The target is a response regulator from the Bacteroidota/Chlorobiota group, possibly a single domain of it: MSKILIAEDEVLMLKALEFKLKKDGYQVDVAADGRQAMEKVKSNTYDLILTDIMMPFVGGMEILSYIKNDPIKKSTPVLLISAVGLENVVLEGFHLGADDFIYKPFNLNELSVRIKRYIKQNVF

The starting binder is an antibody Fv, with heavy and light chains each numbered sequentially: VH: QVQLVQSGAEVKKPGASVKVSCKASGYIFGIPLIHWVRQAPGQGLEWMGRILLQIGSTKYAPRLQDRVTMTRDTSTSTVYMELSSLRSEDTAVYYCARLLNNVRYASDVWGQGTTVTVSS VL: DVVMTQSPLSLPVTLGQPASISCKSSQSLVKSKGTTYLNWFQQRPGQSPRRLIYKASDRSSGVPDRFSGSGSGTDFTLKISRVEAEDVGVYYCMQDPPSTSTFGQGTRLEIK

This is the structural model for those sequences.
């Protein structure tokens, strides 16, 4: 069973994502802010990380950088969630090694398809 | 996996415009970024610009920004590069490419190239 | 505008010998998060370019380990530990930040 971390500070979106991905058959950990997310990525192994760029304390870009600079964790897919108007930050994310990005508002079924693609593909 | 297939060769007169297409196939949407690069005969590579597929956001090389437009059609997974006010110096092979800085996409993908000839 | 300057522009090499290509940028390529936006490409005669190295030192998929990249700041080097006949072509460095990108002028590698 594949394990996913969802880092999102909007409570309703976090719950919707958790519910959808659990229903899709994933084991799901949640983080309501970047501090919780960073703690979890340091102490756990995930098959995919879905993180909002803008979160309190530690943003998604710091989490991305941590993952992609770690010799073992860098193969973990990291998908960024972004608001419209943050295109330069999203582009920096791709240059830092992000695997994909999702603009708000987004379709949960489309997100599910993208996640399945990245989890099925073992990079290493 | 992902393939980039470009439209065919074009012959144009000075002052005209050309529009080159680049269709992504394979795992089509989720490809975040397409670059355009050209190469004049006997010359090196010149970066022209790039486009984010999901939202259409673009950046262009400063030397070309007044003449180049990049667009995309998400329904066909196709990006376009249009160059206007053509000059003989625009004679080149035009490439689209996916270039990402990540282990998953460590394999770059290039189109086959489109030859554009500008002659009077 | 970041200018990328390669040397040498022409590099004749004996089969089996090492080769080294230099690329210098007019501005530092190290950004606030420590990432260096420097790529190396190979273009064999009559073919589309192929990326060899990204992030200054990371080898692209399927690229033999005789190719290595190094450097930081403004000075970068592509090394080929043992040149093979298939390595003939033109090599380009490219700075690739989120804003705009620039290629070097190219280095033609030939077997003497």
């Amino acid at each position: 069973m594949s394990k996913i971390l969802i880092a999102e500070d909007e409570v309703l979106m976090l719950k919707a994502l958790e519910f959808k991905l659990k229903k899709d058959g994933y084991q799901v950990d949640v983080a309501a802010d970047g501090r919780q997310a960073m703690e979890k990525v340091k102490s756990n192994t995930y098959d995919l990380i879905l993180t909002d760029i803008m979160m309190p304390f530690v943003g998604g870009m710091e989490i991305l950088s941590y993952i992609k600079n770690d010799p073992i964790k860098k193969s973990t897919p990291v998908l960024l969630i972004s608001a419209v108007g943050l295109e330069n930050v999203v582009l920096e994310g791709f240059h830092l090694g992000a695997d994909d990005f999702i603009y708000k508002p987004f379709n949960l079924n489309e997100l599910s398809v993208r996640i399945k693609r990245y989890i099925k593909q073992n990079v290493f | 996996q992902v393939q980039l297939v470009q439209s065919g060769a074009e012959v144009k007169k000075p002052g005209a415009s050309v529009k080159v297409s680049c269709k992504a196939s394979g795992y089509i949407f989720g490809i975040p970024l397409i670059h355009w690069v050209r190469q004049a005969p006997g010359q090196g590579l010149e970066w022209m610009g790039r486009i984010l597929l999901q939202i259409g956001s673009t950046k262009y090389a400063p030397r070309l920004q007044d003449r180049v437009t990049m667009t995309r059609d998400t329904s066909t997974s196709t990006v376009y590069m249009e160059l206007s006010s053509l000059r003989s110096e625009d004679t080149a092979v035009y490439y689209c490419a996916r270039l990402l800085n990540n282990v998953r996409y460590a394999s770059d993908v290039w189109g086959q190239g489109t030859t554009v000839t500008v002659s009077s | 505008d970041v200018v990328m300057t390669q040397s040498p522009l022409s590099l004749p090499v004996t089969l089996g010998q090492p080769a080294s290509i230099s690329c210098k940028s007019s501005q530092s390529l190290v950004k606030s998060k420590g990432t260096t936006y420097l790529n190396w490409f190979q273009q064999r005669p009559g073919q589309s370019p192929r990326r060899l190295i990204y992030k200054a030192s990371d080898r692209s998929s399927g690229v033999p380990d005789r190719f290595s990249g190094s450097g930081s700041g403004t000075d970068f080097t592509l090394k080929i530990s043992r040149v093979e006949a298939e390595d003939v072509g033109v090599y380009y460095c490219m700075q690739d930040p989120p804003s705009t990108s620039t290629f070097g002028q190219g280095t033609r590698l030939e077997i003497k």

All structures and changes in binding described here are computed predictions, not measurements.

We begin with Y to H at heavy position 105, in CDR-H3, where the tyrosine only grazes target D99 and Y118. Compared with the starting design, our current lead, this substitution produces equivalent predicted binding. The histidine hydrogen-bonds to target Q121, while packing elsewhere is gained on target P77 and lost on Y118 and L96. These changes may cancel, and we keep the tyrosine.

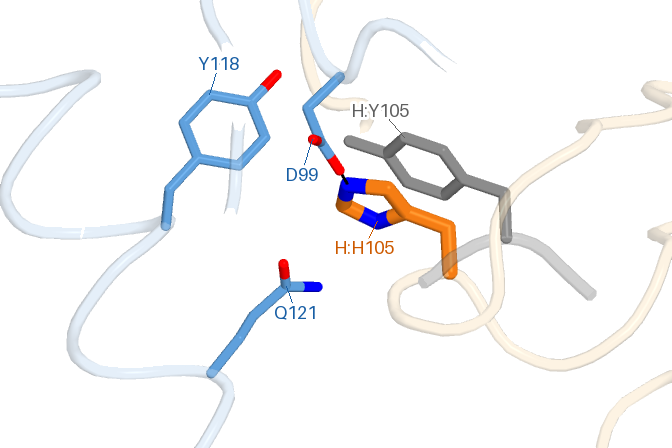
Y to H at heavy position 105, with the old side chain gray, the new one orange, and target D99, Y118 and Q121 blue. Throughout, dashed lines are the polar contacts of just the one model drawn; some don't hold up in repeat predictions, and the text doesn't count them.

The next step is P to L at light position 98, in CDR-L3, where proline rests against target L91 and H95. Predicted binding is probably indistinguishable from the current lead's. Leucine holds both contacts and reaches target E92, but heavy N102 loses its hydrogen bond to target D99. The extra bulk apparently brings no net benefit, so proline stays.

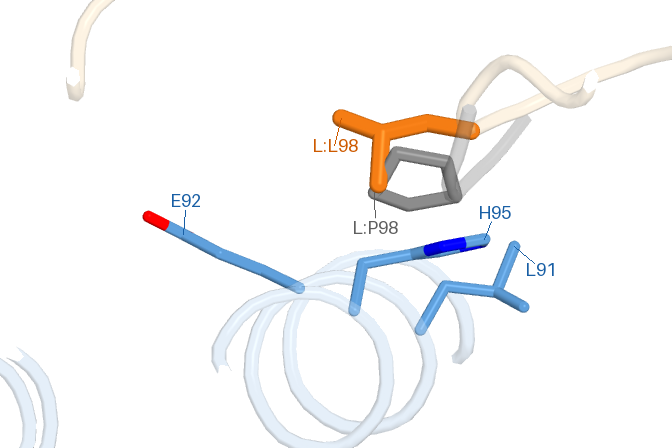
P to L at light position 98, beside target L91, E92 and H95.

Now take R to H at heavy position 104. This CDR-H3 arginine forms a salt bridge with target D99, lies against Y118, and hydrogen-bonds to Q121 and the Y118 backbone. Modelled target engagement is reduced relative to the current lead. The variant cannot be placed reliably, but a shorter, mostly neutral histidine would plausibly struggle to make those bonds.

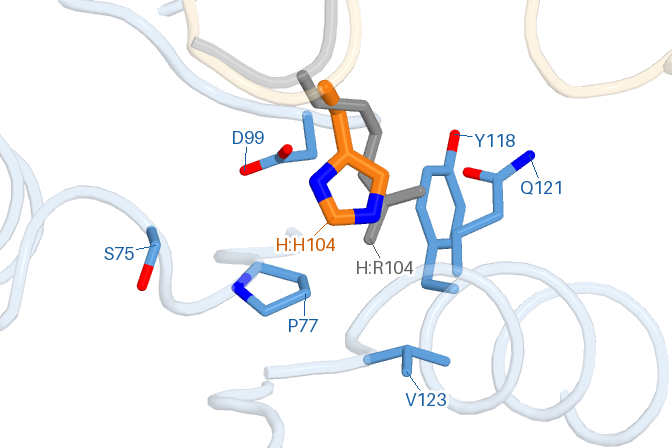
R to H at heavy position 104, with target D99, Y118 and Q121.

In the same loop comes N to H at heavy position 102. The asparagine sits against target G97 and hydrogen-bonds to D99 and the backbone of G97 and A98. Against the current lead, the substitution gives looser predicted binding. Its new contacts are uncertain; perhaps a rigid ring fits poorly so close to the target loop.

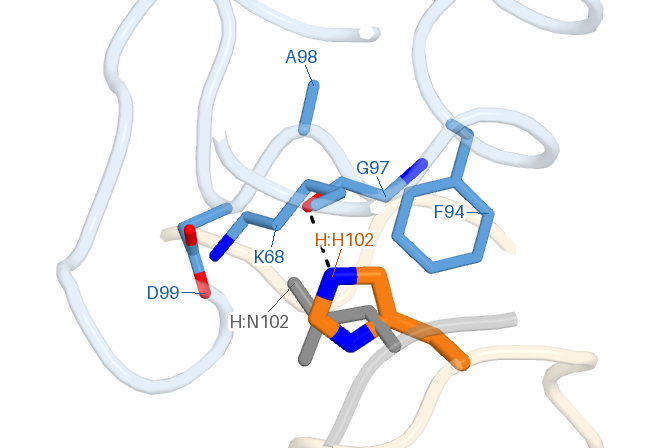
N to H at heavy position 102, near target G97, A98 and D99.

R to M at heavy position 104 again replaces the arginine that engages target D99, Y118 and Q121. The prediction flags this variant as probably looser than the current lead. No dependable bound structure emerges. Methionine is long and flexible but uncharged, which suggests that reach alone is insufficient here.

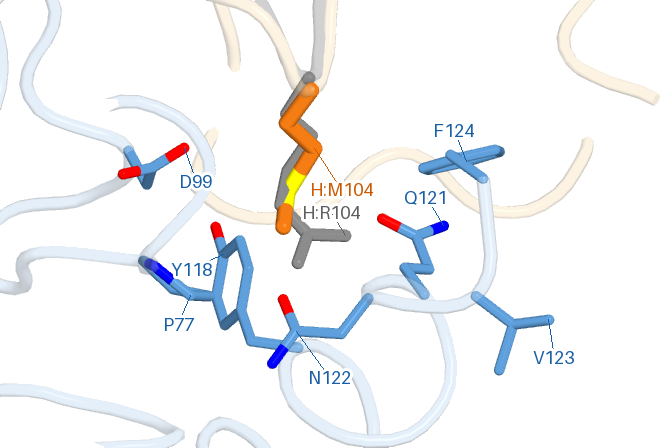
R to M at heavy position 104, among target P77, D99, Y118 and Q121.

Still on the starting design, we turn to K to A at light position 33, in CDR-L1, where lysine leans on target L96. Computed engagement is comparable to that of the current lead. Alanine merely brushes target S65 and N69, so the lysine seems to contribute little. The substitution is not carried forward.

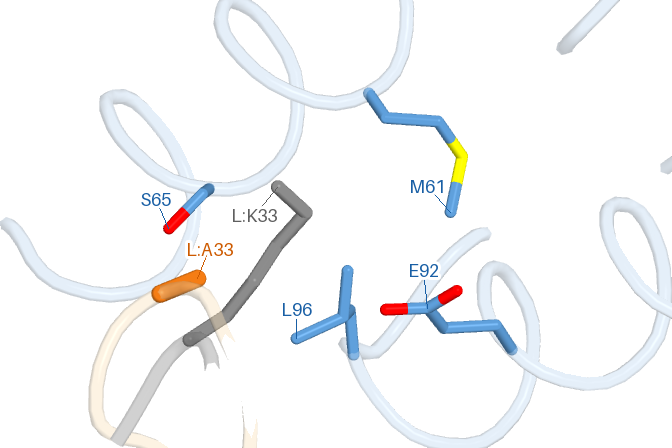
K to A at light position 33, with target M61, S65, E92 and L96.

R to F at heavy position 104 puts an aromatic ring where arginine meets target D99, Y118 and Q121. Compared with the current lead, it produces weaker predicted binding. The resulting geometry is unresolved. Histidine, methionine and phenylalanine all lack the guanidinium group, so its charge and hydrogen bonds are the likely reason arginine is preferred.

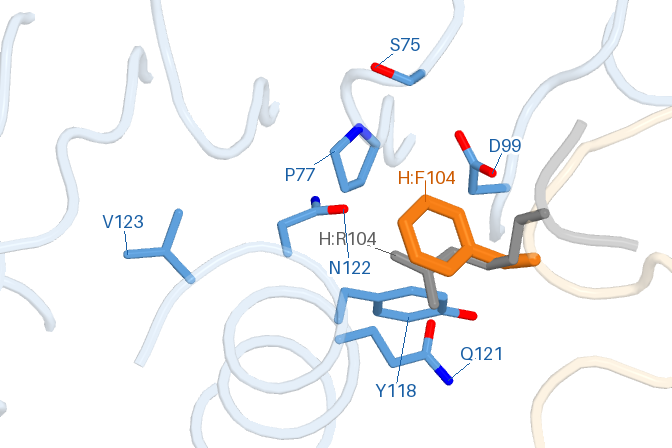
R to F at heavy position 104, alongside target P77, D99, Y118 and V123.

Consider P to V at heavy position 32, in CDR-H1, where proline contacts target F94. The variant is expected to bind more loosely than the current lead. We have no trustworthy view of the valine's contacts. Proline restricts the backbone, so it may both shape this loop and offer a snug surface to the target's aromatic ring.

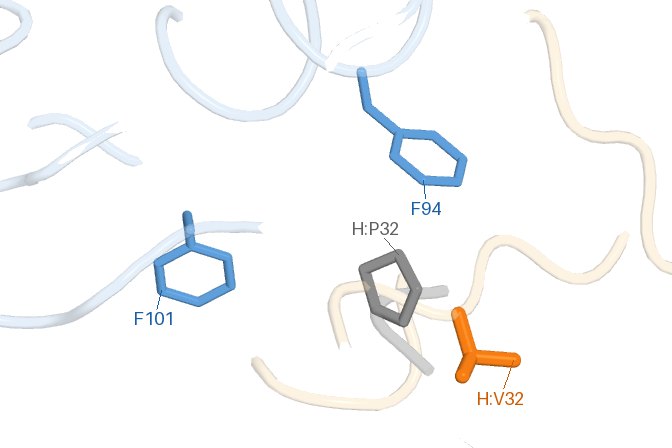
P to V at heavy position 32, next to target F94 and F101.

One residue along is L to D at heavy position 33, whose leucine only skims target L91. Predicted engagement falls relative to the current lead. The bound arrangement is uncertain, and so faint an original contact hardly explains the loss. One possibility is the cost of burying a negative charge beside a hydrophobic patch.

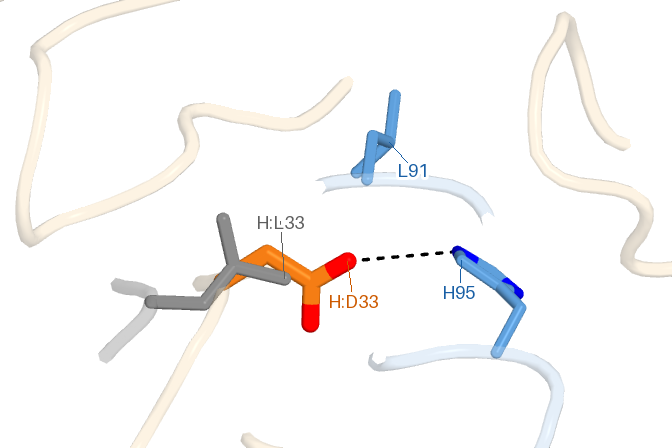
L to D at heavy position 33, near target L91 and H95.

S to D at light position 99 changes a CDR-L3 serine that has no lasting contact with the target. Set against the current lead, it gives equivalent computed binding. Aspartate finds no steady partner either, and its charge is presumably tolerated because it lies away from the interface. We retain serine.

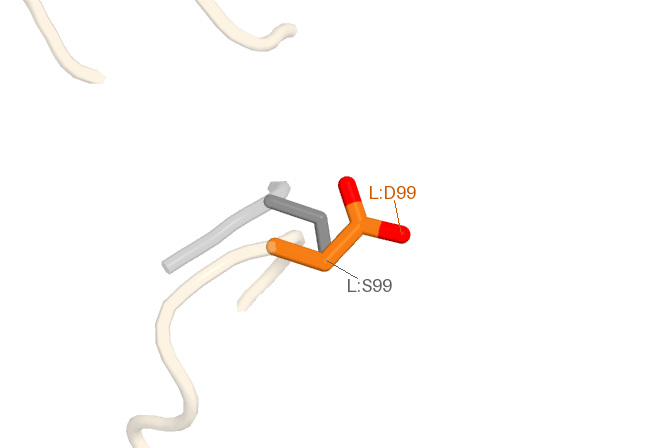
S to D at light position 99, with no target residue close enough to draw.

Next is N to R at heavy position 102, replacing the asparagine bonded to target G97, A98 and D99. In predicted binding, this is probably indistinguishable from the current lead, which stays. Arginine only grazes target D99 and Y118, and heavy R104 loses its salt bridge, while heavy L100 gains contact with target F94. These contacts do not readily explain the tie. A flexible arginine may move aside where histidine cannot, and the salt bridge appears dispensable in this setting.

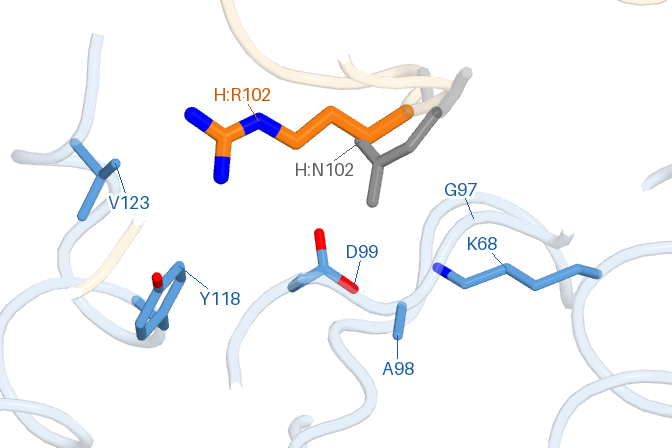
N to R at heavy position 102, with target G97, A98, D99 and Y118.

G to S at heavy position 30 adds a small side chain in CDR-H1, where glycine lies just within reach of target D100 and Y118. Modelled engagement is comparable to the current lead's. Serine makes only glancing contact with target Y118, probably too little to matter, and glycine remains.

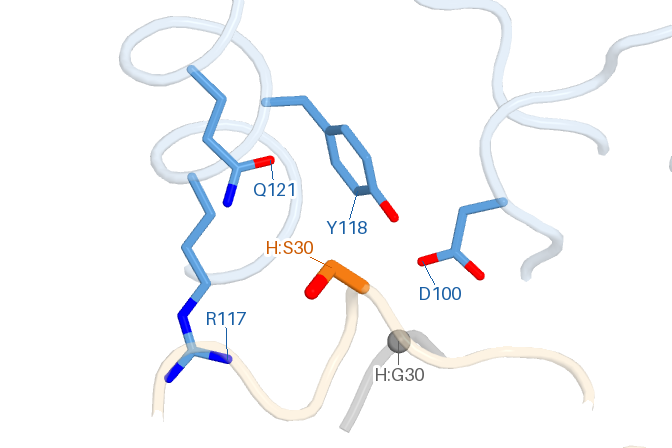
G to S at heavy position 30, near target D100, R117 and Y118.

K to Y at light position 33 replaces the lysine resting on target L96. Compared with the current lead, it produces far tighter predicted binding. Tyrosine keeps the L96 contact and spreads across target M61, E62 and S65, with a backbone hydrogen bond to S65. Since alanine makes little difference here, the gain probably comes from the ring filling space between target helices, rather than from removing the charge. This variant becomes the current lead.

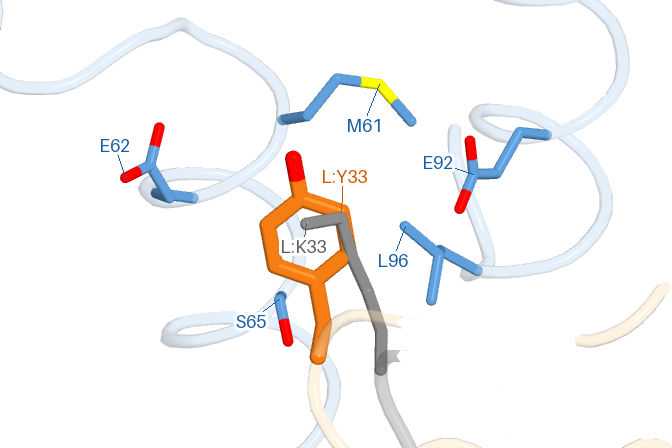
K to Y at light position 33, among target M61, E62, S65 and L96.

With light Y33 in place, take L to R at heavy position 100, a CDR-H3 leucine without a consistent target contact. The prediction flags it as probably tighter than the current lead. Arginine hydrogen-bonds to the backbone of target A98. Meanwhile, heavy R104 shifts its packing from target Y118 to P77, and light P98 leaves target L91. The likely benefit is a long donor reaching a backbone carbonyl that leucine cannot bond to. We carry this substitution forward too.

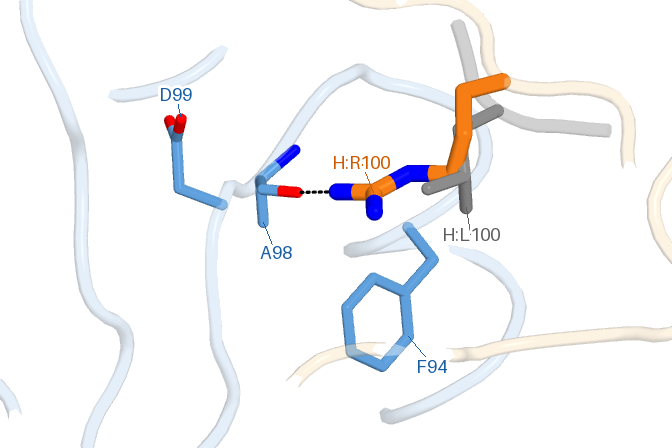
L to R at heavy position 100, beside target F94, A98 and D99.

S to K at heavy position 57 alters a CDR-H2 serine that lies against target E87. Predicted engagement is comparable to that of the current lead. Lysine also touches E87 but forms no salt bridge, and packing rearranges around target L91, F94 and H95. Mere proximity of opposite charges seems to add little, so serine stays.

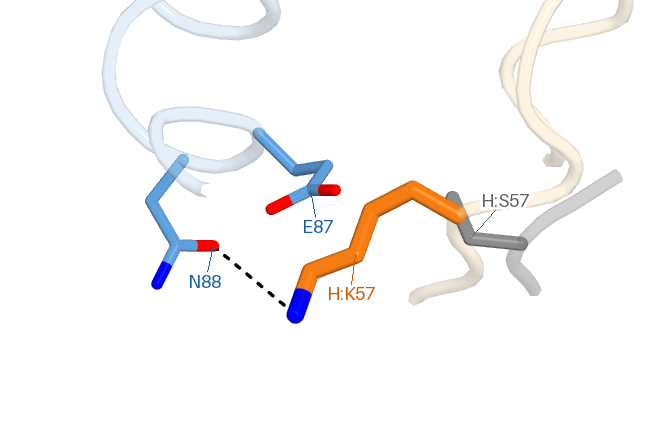
S to K at heavy position 57, with target E87 and N88.

The best design overall combines K to Y at light position 33 with L to R at heavy position 100. Its interface is confidently modelled, and it is predicted to bind far more tightly than the start.

Its sequence is: VH: QVQLVQSGAEVKKPGASVKVSCKASGYIFGIPLIHWVRQAPGQGLEWMGRILLQIGSTKYAPRLQDRVTMTRDTSTSTVYMELSSLRSEDTAVYYCARLRNNVRYASDVWGQGTTVTVSS VL: DVVMTQSPLSLPVTLGQPASISCKSSQSLVKSYGTTYLNWFQQRPGQSPRRLIYKASDRSSGVPDRFSGSGSGTDFTLKISRVEAEDVGVYYCMQDPPSTSTFGQGTRLEIK

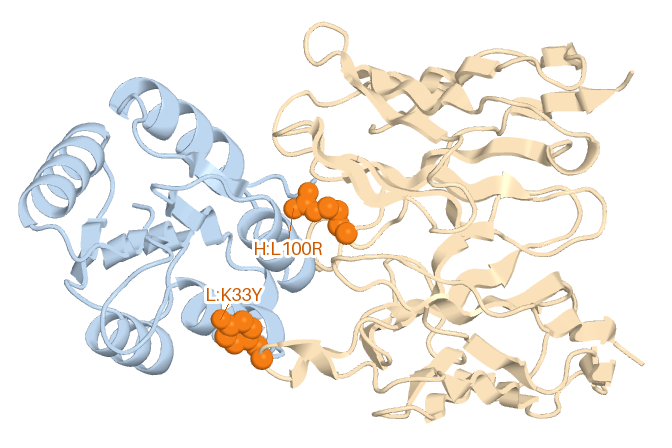
The final complex, with the target pale blue, the binder pale orange, and light Y33 and heavy R100 as orange spheres.

What does this target want from a binder? Above all, the predictions favor a large aromatic side chain, here tyrosine, at light position 33, covering target M61, E62, S65 and L96. Along the target loop from G97 to D99 they favor hydrogen-bond donors: arginine at heavy 100, arginine at heavy 104, and asparagine at heavy 102, where arginine is also tolerated. The target helix bearing L91, F94 and H95 is met by heavy P32 and L52 and by light Y37 and P98, with proline preferred to valine at heavy 32.

The predictions argue against histidine, methionine or phenylalanine at heavy 104, histidine at heavy 102, and aspartate in place of the hydrophobic heavy L33. Added charge at light 99 or heavy 57, where it forms no salt bridge, brings no expected gain.